The starting design is a 123-residue nanobody that has no reliably predicted position on its target, a hydrolase from Corynebacterium. All structures and all shifts in binding described here come from computation, not experiment.

The target sequence is: MQILGFGAGPYKTNTYIVEHNSRAFVVDPGMHTMGRIIELSNEHGFAIEAIVLTHGHLDHTREAGDLAKRFDIPAYIHPADEFMLHTGEGGSPQSQLLFDASSMLPIKDIRHLHDGRQLKLIDLEFDVYHCPGHSPGSTVIVAEDFALTGDVLFKGSIGRSDFENSDAQAMDDSLRKLLKVLDDKLTLLPGHGPTTTMRAERKTNGFLLQLGEVI

The starting nanobody is: QVQLQESGGGLVQAGGSLRLSCTTSGLRISYYNMSWFRQAPGEEREFVGAIRAFGGSTDYADSVKGRFTISRDNAKNTFYLQMNSLKTEDTAVYYCAAGWGGSGDIGGVPDYWGQGTQVTVSS

Predicted complex (target, then binder):
């Protein structure tokens, strides 16, 4: 199994490709990503079978419809964020303009992520945690050695929870859950910024440390 | 919905003291760099001081150092400015502001502003 990652679009959003035995899924194909995804597919010789969306914000989803149509594949999202996939609903007018939301292609085959239910893709199984706060349908997807943390947990930071569809208390509860369920050995693959480890974030992340103080 | 509301402004004689409060809702102030700004009539809004997210380090404009003190109460979601040894040039509308503590643009333009509270220092 290998993981390819790159930042793209106005917010430098991380897109990941998870590959196993020449079969792959794409995580968070945001703006300006499709060309690079196709290029990597051809260079490495893998088949793209699915899209996984950590949450519904435009910078993570902008080209999911294009990619789904190009490869005739499903996209997975938590149902609480599905409304955001249609023309960028839930985003600000400025965000919708920046990401050209009015020209987004619909996704024909939307499938749902569920808290506590395993996701089976590319002959692998992943644990799914519903972690609302940054968005209503934010999820963290956990493999044996890594976690896709979306915009819930970053290196040295967390996702903002002060947007219209955010919930700061839900975010605190979600982060407390992650502190209990994420193993220290996990490499964290966030939606923005560099990779990190759960061990490092537990020791040094100011937001997580403040949660420990308040309990 | 995020709201910042200043209180504690008023009229005070030169040499006096005043304490401003900023009550916040819809955000957790410990996650934000919290700032005070002021604006006198006909002038640009000027930085007064800030307290950083987390460790609580403070920074002040040279014009107020040693006279003004910033503090916060995270449990009450409230941010304070203690103003001592007030001068007539401290007369202004005072604004509290909040900037996301996790952004790469630390000390940059705040995300949220209060409506302001008038401080008038008479001679």
């Amino acid at each position: 199994m290998q993981i390819l990652g790159f930042g793209a679009g106005p917010y430098k959003t991380n897109t990941y490709i998870v590959e196993h035995n020449s079969r792959a899924f794409v995580v968070d194909p945001g703006m300006h990503t499709m060309g690079r995804i196709i290029e990597l597919s051809n260079e490495h010789g893998f088949a793209i079978e699915a899209i996984v969306l950590t949450h519904g914000h435009l910078d993570h989803t902008r080209e999911a419809g294009d990619l789904a149509k190009r490869f005739d594949i499903p996209a997975y999202i938590h149902p609480a964020d599905e409304f955001m996939l249609h023309t960028g609903e839930g985003g600000s007018p400025q965000s919708q303009l920046l990401f050209d939301a009015s020209s987004m292609l619909p996704i024909k085959d939307i499938r749902h992520l569920h808290d506590g239910r395993q996701l089976k893709l590319i002959d692998l199984e992943f644990d799914v945690y519903h972690c609302p706060g940054h968005s209503p349908g934010s999820t963290v997807i956990v493999a044996e050695d890594f976690a896709l943390t979306g915009d819930v947990l970053f290196k040295g930071s967390i996702g903002r929870s002060d947007f219209e569809n955010s919930d700061a208390q839900a975010m605190d509860d979600s982060l407390r859950k992650l502190l209990k369920v994420l193993d220290d050995k996990l490499t964290l693959l966030p939606g923005h910024g560099p990779t990190t480890t759960m061990r490092a974030e537990r020791k040094t992340n100011g937001f997580l440390l403040q949660l420990g103080e308040v309990i | 919905q995020v709201q910042l509301q200043e209180s504690g402004g008023g009229l005070v004689q030169a040499g006096g003291s005043l304490r401003l409060s900023c009550t916040t809702s819809g955000l957790r102030i410990s996650y934000y760099n919290m700032s005070w700004f002021r604006q006198a009539p006909g002038e640009e809004r000027e930085f007064v001081g800030a307290i950083r997210a987390f460790g609580g380090s403070t920074d002040y404009a040279d014009s107020v150092k040693g006279r003004f003190t910033i503090s916060r109460d995270n449990a009450k979601n409230t941010f304070y400015l203690q103003m001592n040894s007030l001068k007539t040039e401290d007369t202004a509308v005072y604004y509290c502001a909040a900037g996301w503590g996790g952004s790469g643009d630390i000390g940059g333009v705040p995300d949220y502003w209060g409506q302001g509270t008038q401080v008038t220092v008479s001679s």

Numbering is sequential along each chain and follows no antibody scheme. Every change is made in the binder, and each step is compared with the running best.

The first step, Y31N in CDR1, comes out ahead in the prediction. The nanobody now takes a defined position, with N31 resting against target F207 and hydrogen bonding to target Q210. A compact amide may fit here more easily than a tyrosine ring. The change is kept.

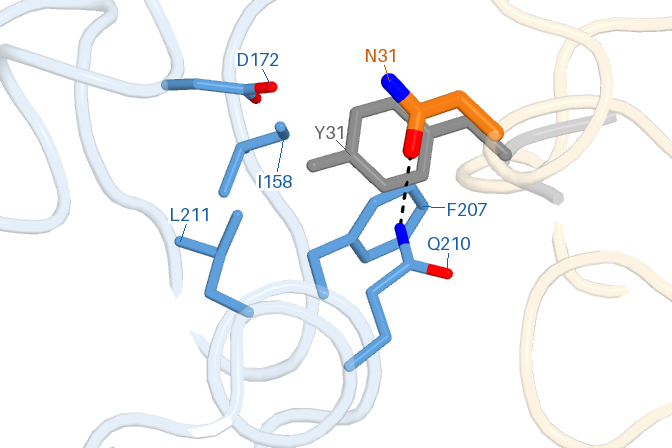
Y31N is shown with the old side chain in gray, the new one in orange, and target residues, including F207 and Q210, in blue. These views use one predicted model apiece and draw its polar contacts as dashes; the text follows the consensus of the predictions, so the two can differ.

Next, N31R/Y32W in CDR1 comes out about level and is not kept. R31 stays against target F207 and trades the hydrogen bond to target Q210 for a salt bridge to target D172. W32 still lies against target D162 but lacks the tyrosine's hydrogen bond, and binder W100 loses touch with target G159. Gains and losses may cancel.

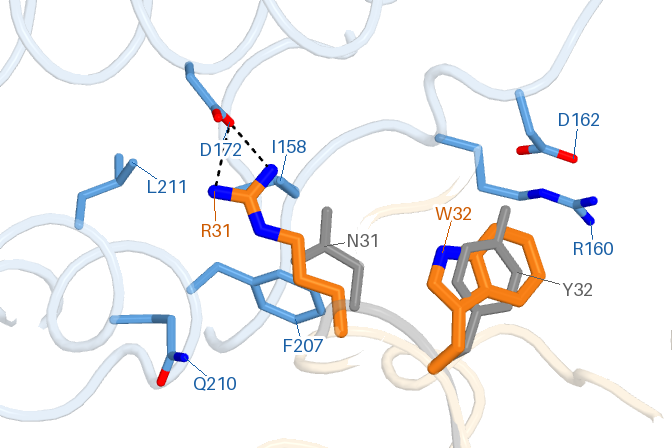
N31R/Y32W is shown with target D162, D172, F207 and Q210.

G102D/Y112W, both in CDR3, falls far behind in the prediction. Beforehand, G102 only grazes target S157 and F207, while Y112 hydrogen bonds to target D162. The variant cannot be placed with confidence. Losing the tyrosine hydroxyl is a plausible cause, but this step does not separate the two changes.

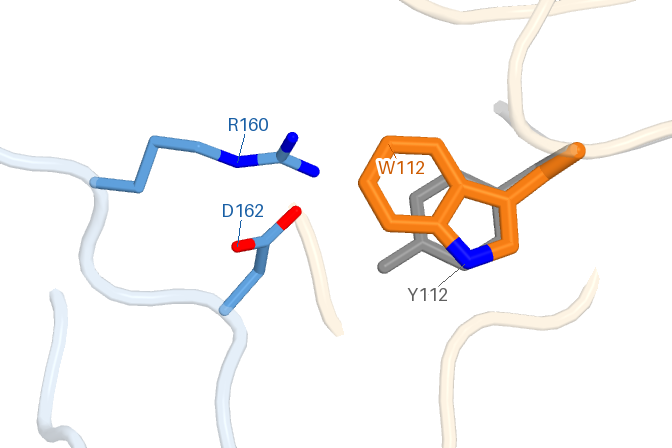
Y112W is overlaid on the earlier pose beside target R160 and D162.

With R28V in CDR1 and W100D/D111E in CDR3, the design comes out far behind, and its position becomes uncertain. In the running best, W100 lies against target I158, G159, R160 and F207, while R28 and D111 form salt bridges with target D172 and R160, respectively. Aspartate cannot supply tryptophan's broad nonpolar face, though any of the three changes could contribute.

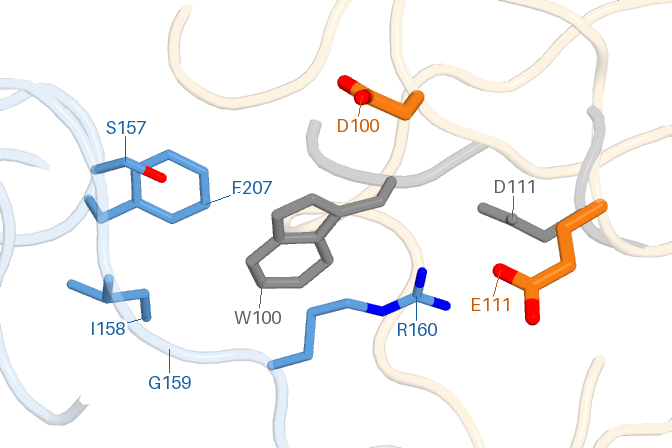
W100D/D111E is overlaid on the earlier pose with target I158, G159, R160 and F207.

S30F/F54S/G101E alters one residue in each CDR, and the prediction puts it far behind. No dependable pose remains. F54 had covered target G206, F207 and Q210, whereas S30 and G101 only brushed the surface. Removing that ring may be costly, as may adding bulk at the two small positions.

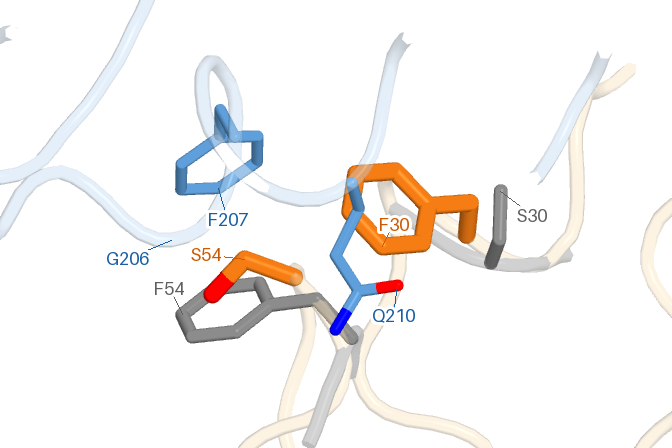
S30F/F54S appears beside target G206, F207 and Q210.

S30R/Y32F in CDR1 comes out ahead and is carried forward. Where serine scarcely reached target Q210, R30 lies along it, hydrogen bonds to it through a backbone group, and forms a salt bridge with target D172. F32 stays against target D162 without the former hydrogen bond, and binder R28 gains contacts with target A168 and Q169. Arginine's reach and charge are the likelier source of the gain, although the changes arrive together.

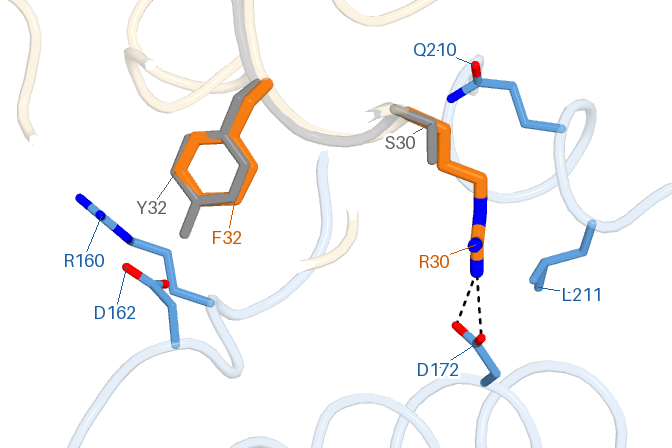
S30R/Y32F is shown with target D162, D172 and Q210.

The prediction for R30I/W100L, in CDR1 and CDR3, lands far behind, with no settled placement. Isoleucine cannot form the salt bridge to target D172, and leucine offers less surface than tryptophan to target I158, G159, R160 and F207. Either loss could account for the result.

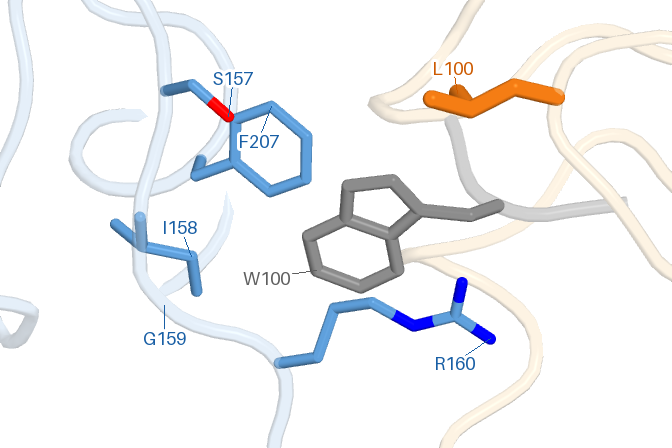
W100L is overlaid on the earlier pose among target I158, G159, R160 and F207.

G99I/G102D in CDR3 comes out ahead and joins the running best. Position 99 makes no lasting target contact before or after. D102 turns glycine's glancing approach into packing against target S157 and F207, with a hydrogen bond to S157. Its presence in an improved design casts suspicion on Y112W in the earlier pairing, though the surrounding sequence now differs.

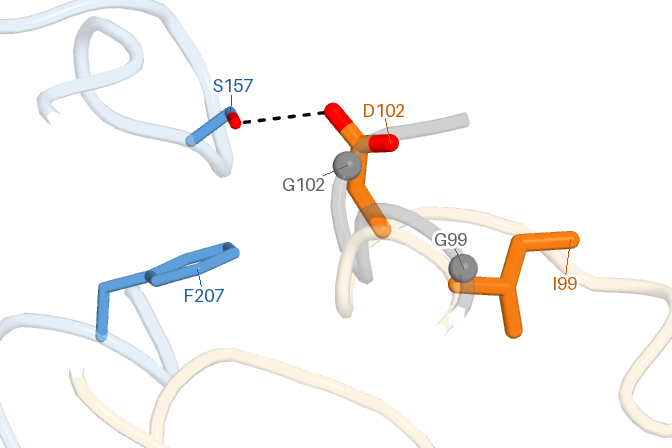
G99I/G102D is drawn with target S157 and F207.

R28T/G107R, in CDR1 and CDR3, moves ahead in the prediction, and both changes stay. R28 had touched target A168, hydrogen bonded to target Q169 and paired with target D172, whereas T28 merely skims A168. Position 107 has no steady contact in either form. The contacts do not explain the gain, but they show that this design can spare the R28 salt bridge.

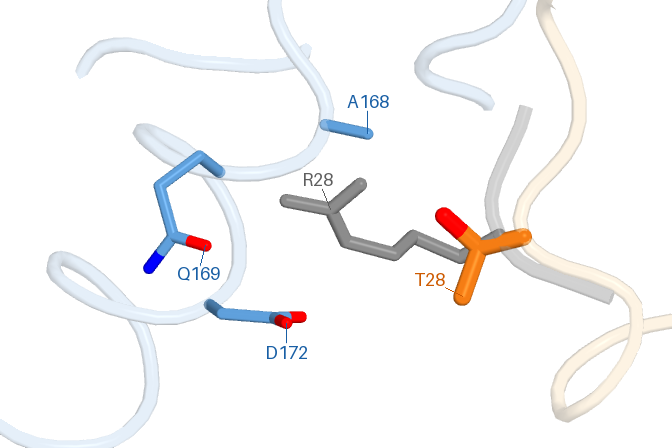
R28T appears with target A168, Q169 and D172.

D102A, alone in CDR3, comes out behind. Alanine still meets target F207 but loses both the packing and the hydrogen bond with target S157, and a contact gained between binder W100 and target G159 does not compensate. This suggests that the carboxylate is useful as a hydrogen-bond acceptor, and D102 stays.

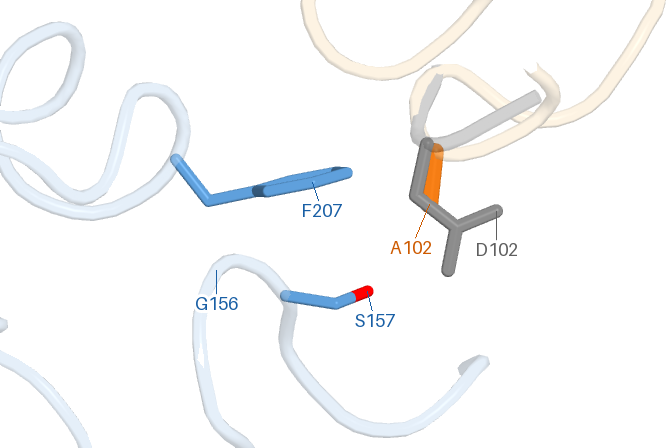
D102A is shown beside target G156, S157 and F207.

I29L in CDR1, together with I106V/V109P in CDR3, comes out ahead, and all three are kept. None of these positions touches the target consistently, before or after. An effect on loop shape is possible, since proline restricts the backbone, but the contacts offer no explanation.

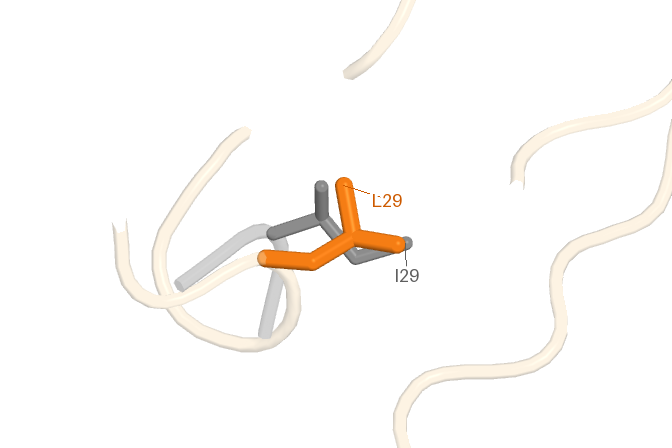
I29L is shown with no target residue near enough to draw.

F54H/G101Y/Y112W, spanning CDR2 and CDR3, ends up far behind in the prediction and has no clear pose. Histidine puts a more polar ring where F54 met target G206, F207 and Q210, and tyrosine adds bulk where G101 grazed F207. Tryptophan replaces Y112, which hydrogen bonded to target D162, including its backbone. Each is a possible cause.

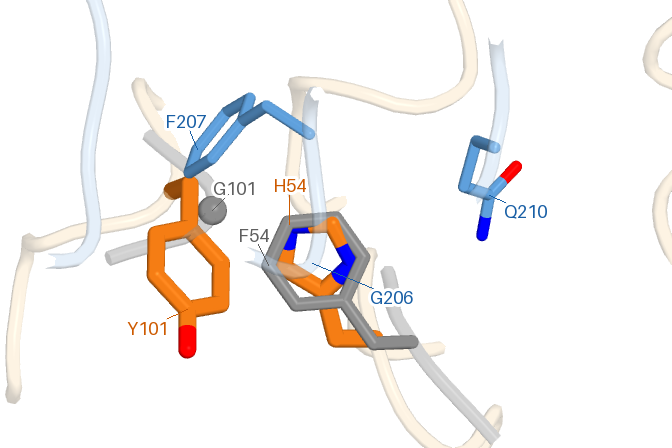
F54H/G101Y is drawn with target G206, F207 and Q210.

L27I/N31D in CDR1 comes out far behind, leaving the binder's position unresolved. L27 had no steady target contact, while N31 rested on target F207. Aspartate is about the size of asparagine, so its charge may be unwelcome beside that ring, although a loop effect from L27I cannot be excluded.

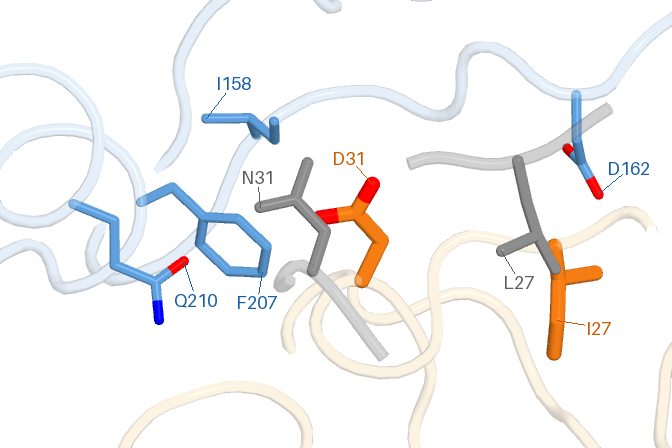
L27I/N31D appears with target I158, D162, F207 and Q210.

For G26V/R30Y in CDR1 with Y112R in CDR3, the predicted result is far behind. The variant has no reliable placement. G26 had only slight contact with target D162, but the other changes remove the arginine paired with target D172 and the tyrosine bonded to D162. In this combination, offering that aspartate a positive charge does not preserve the interface.

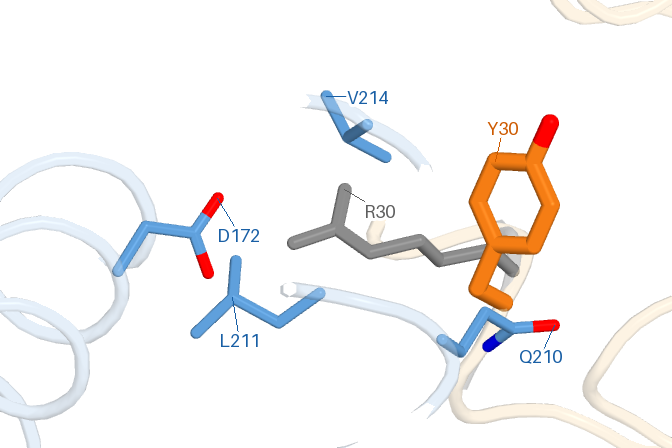
R30Y is overlaid on the earlier pose near target D172, Q210, L211 and V214.

R30I/G101N, in CDR1 and CDR3, trails far behind and cannot be positioned confidently. The charge that paired with target D172 is removed, and asparagine adds a side chain where glycine lay close to target F207. Their separate effects are unknown.

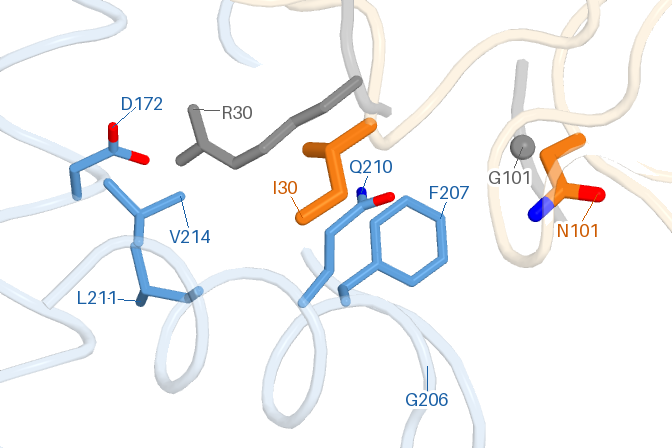
R30I/G101N is overlaid on the earlier pose with target D172, F207 and Q210.

R30L, alone in CDR1, comes out far behind in the prediction, and this single change is enough to unsettle the pose. Leucine might mimic arginine's packing against target Q210, but it cannot pair with target D172. Serine was tolerated here while binder R28 bridged to D172, so the design may have come to depend on R30 once R28 was replaced.

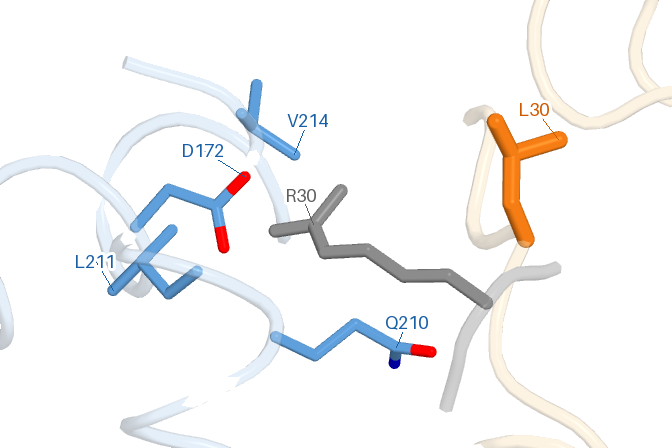
R30L is overlaid on the earlier pose beside target D172, Q210, L211 and V214.

The overall best design carries R28T/I29L/S30R/Y31N/Y32F/G99I/G102D/I106V/G107R/V109P and comes out far ahead of the start, with a confidently predicted interface.

Its sequence is: QVQLQESGGGLVQAGGSLRLSCTTSGLTLRNFNMSWFRQAPGEEREFVGAIRAFGGSTDYADSVKGRFTISRDNAKNTFYLQMNSLKTEDTAVYYCAAIWGDSGDVRGPPDYWGQGTQVTVSS

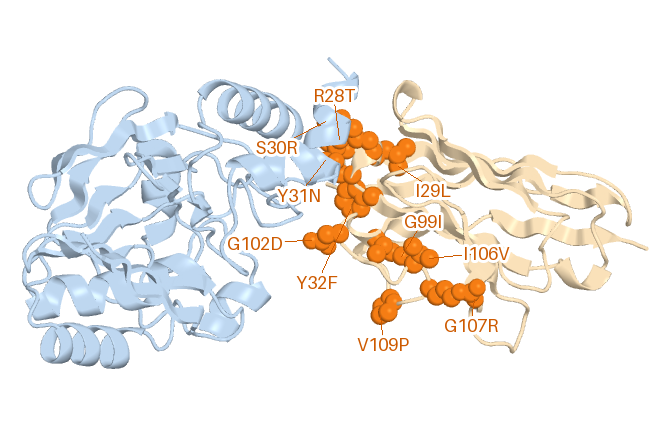
The whole final complex is shown with the target in pale blue, the binder in pale orange, and side chains that differ from the start as orange spheres.

The predictions favor a binder that surrounds target F207 and supplies polar partners to the residues nearby. Binder F54 covers target G206, F207 and Q210, W100 lies against target I158, R160 and F207, and the small, neutral N31 also meets F207. Around this core, binder R30 pairs with target D172, D111 pairs with target R160, and both D102 and W100 hydrogen bond to target S157. Target D162 is met by the ring of binder F32 and by the ring and hydrogen bonds of Y112.

The clearest evidence, from single changes, favors a long, positive side chain at binder position 30, asparagine over tyrosine at 31, and aspartate over alanine at 102. The case for keeping F54, W100, G101, D111 and Y112 is less direct, because they are replaced only in combinations, all of which fall far behind. Changes without steady target contact can also help. The predictions discourage a nonpolar residue at 30 and, more tentatively, a negative charge at 31, added bulk at 101, smaller or more polar side chains at 54 and 100, and loss of the tyrosine at 112.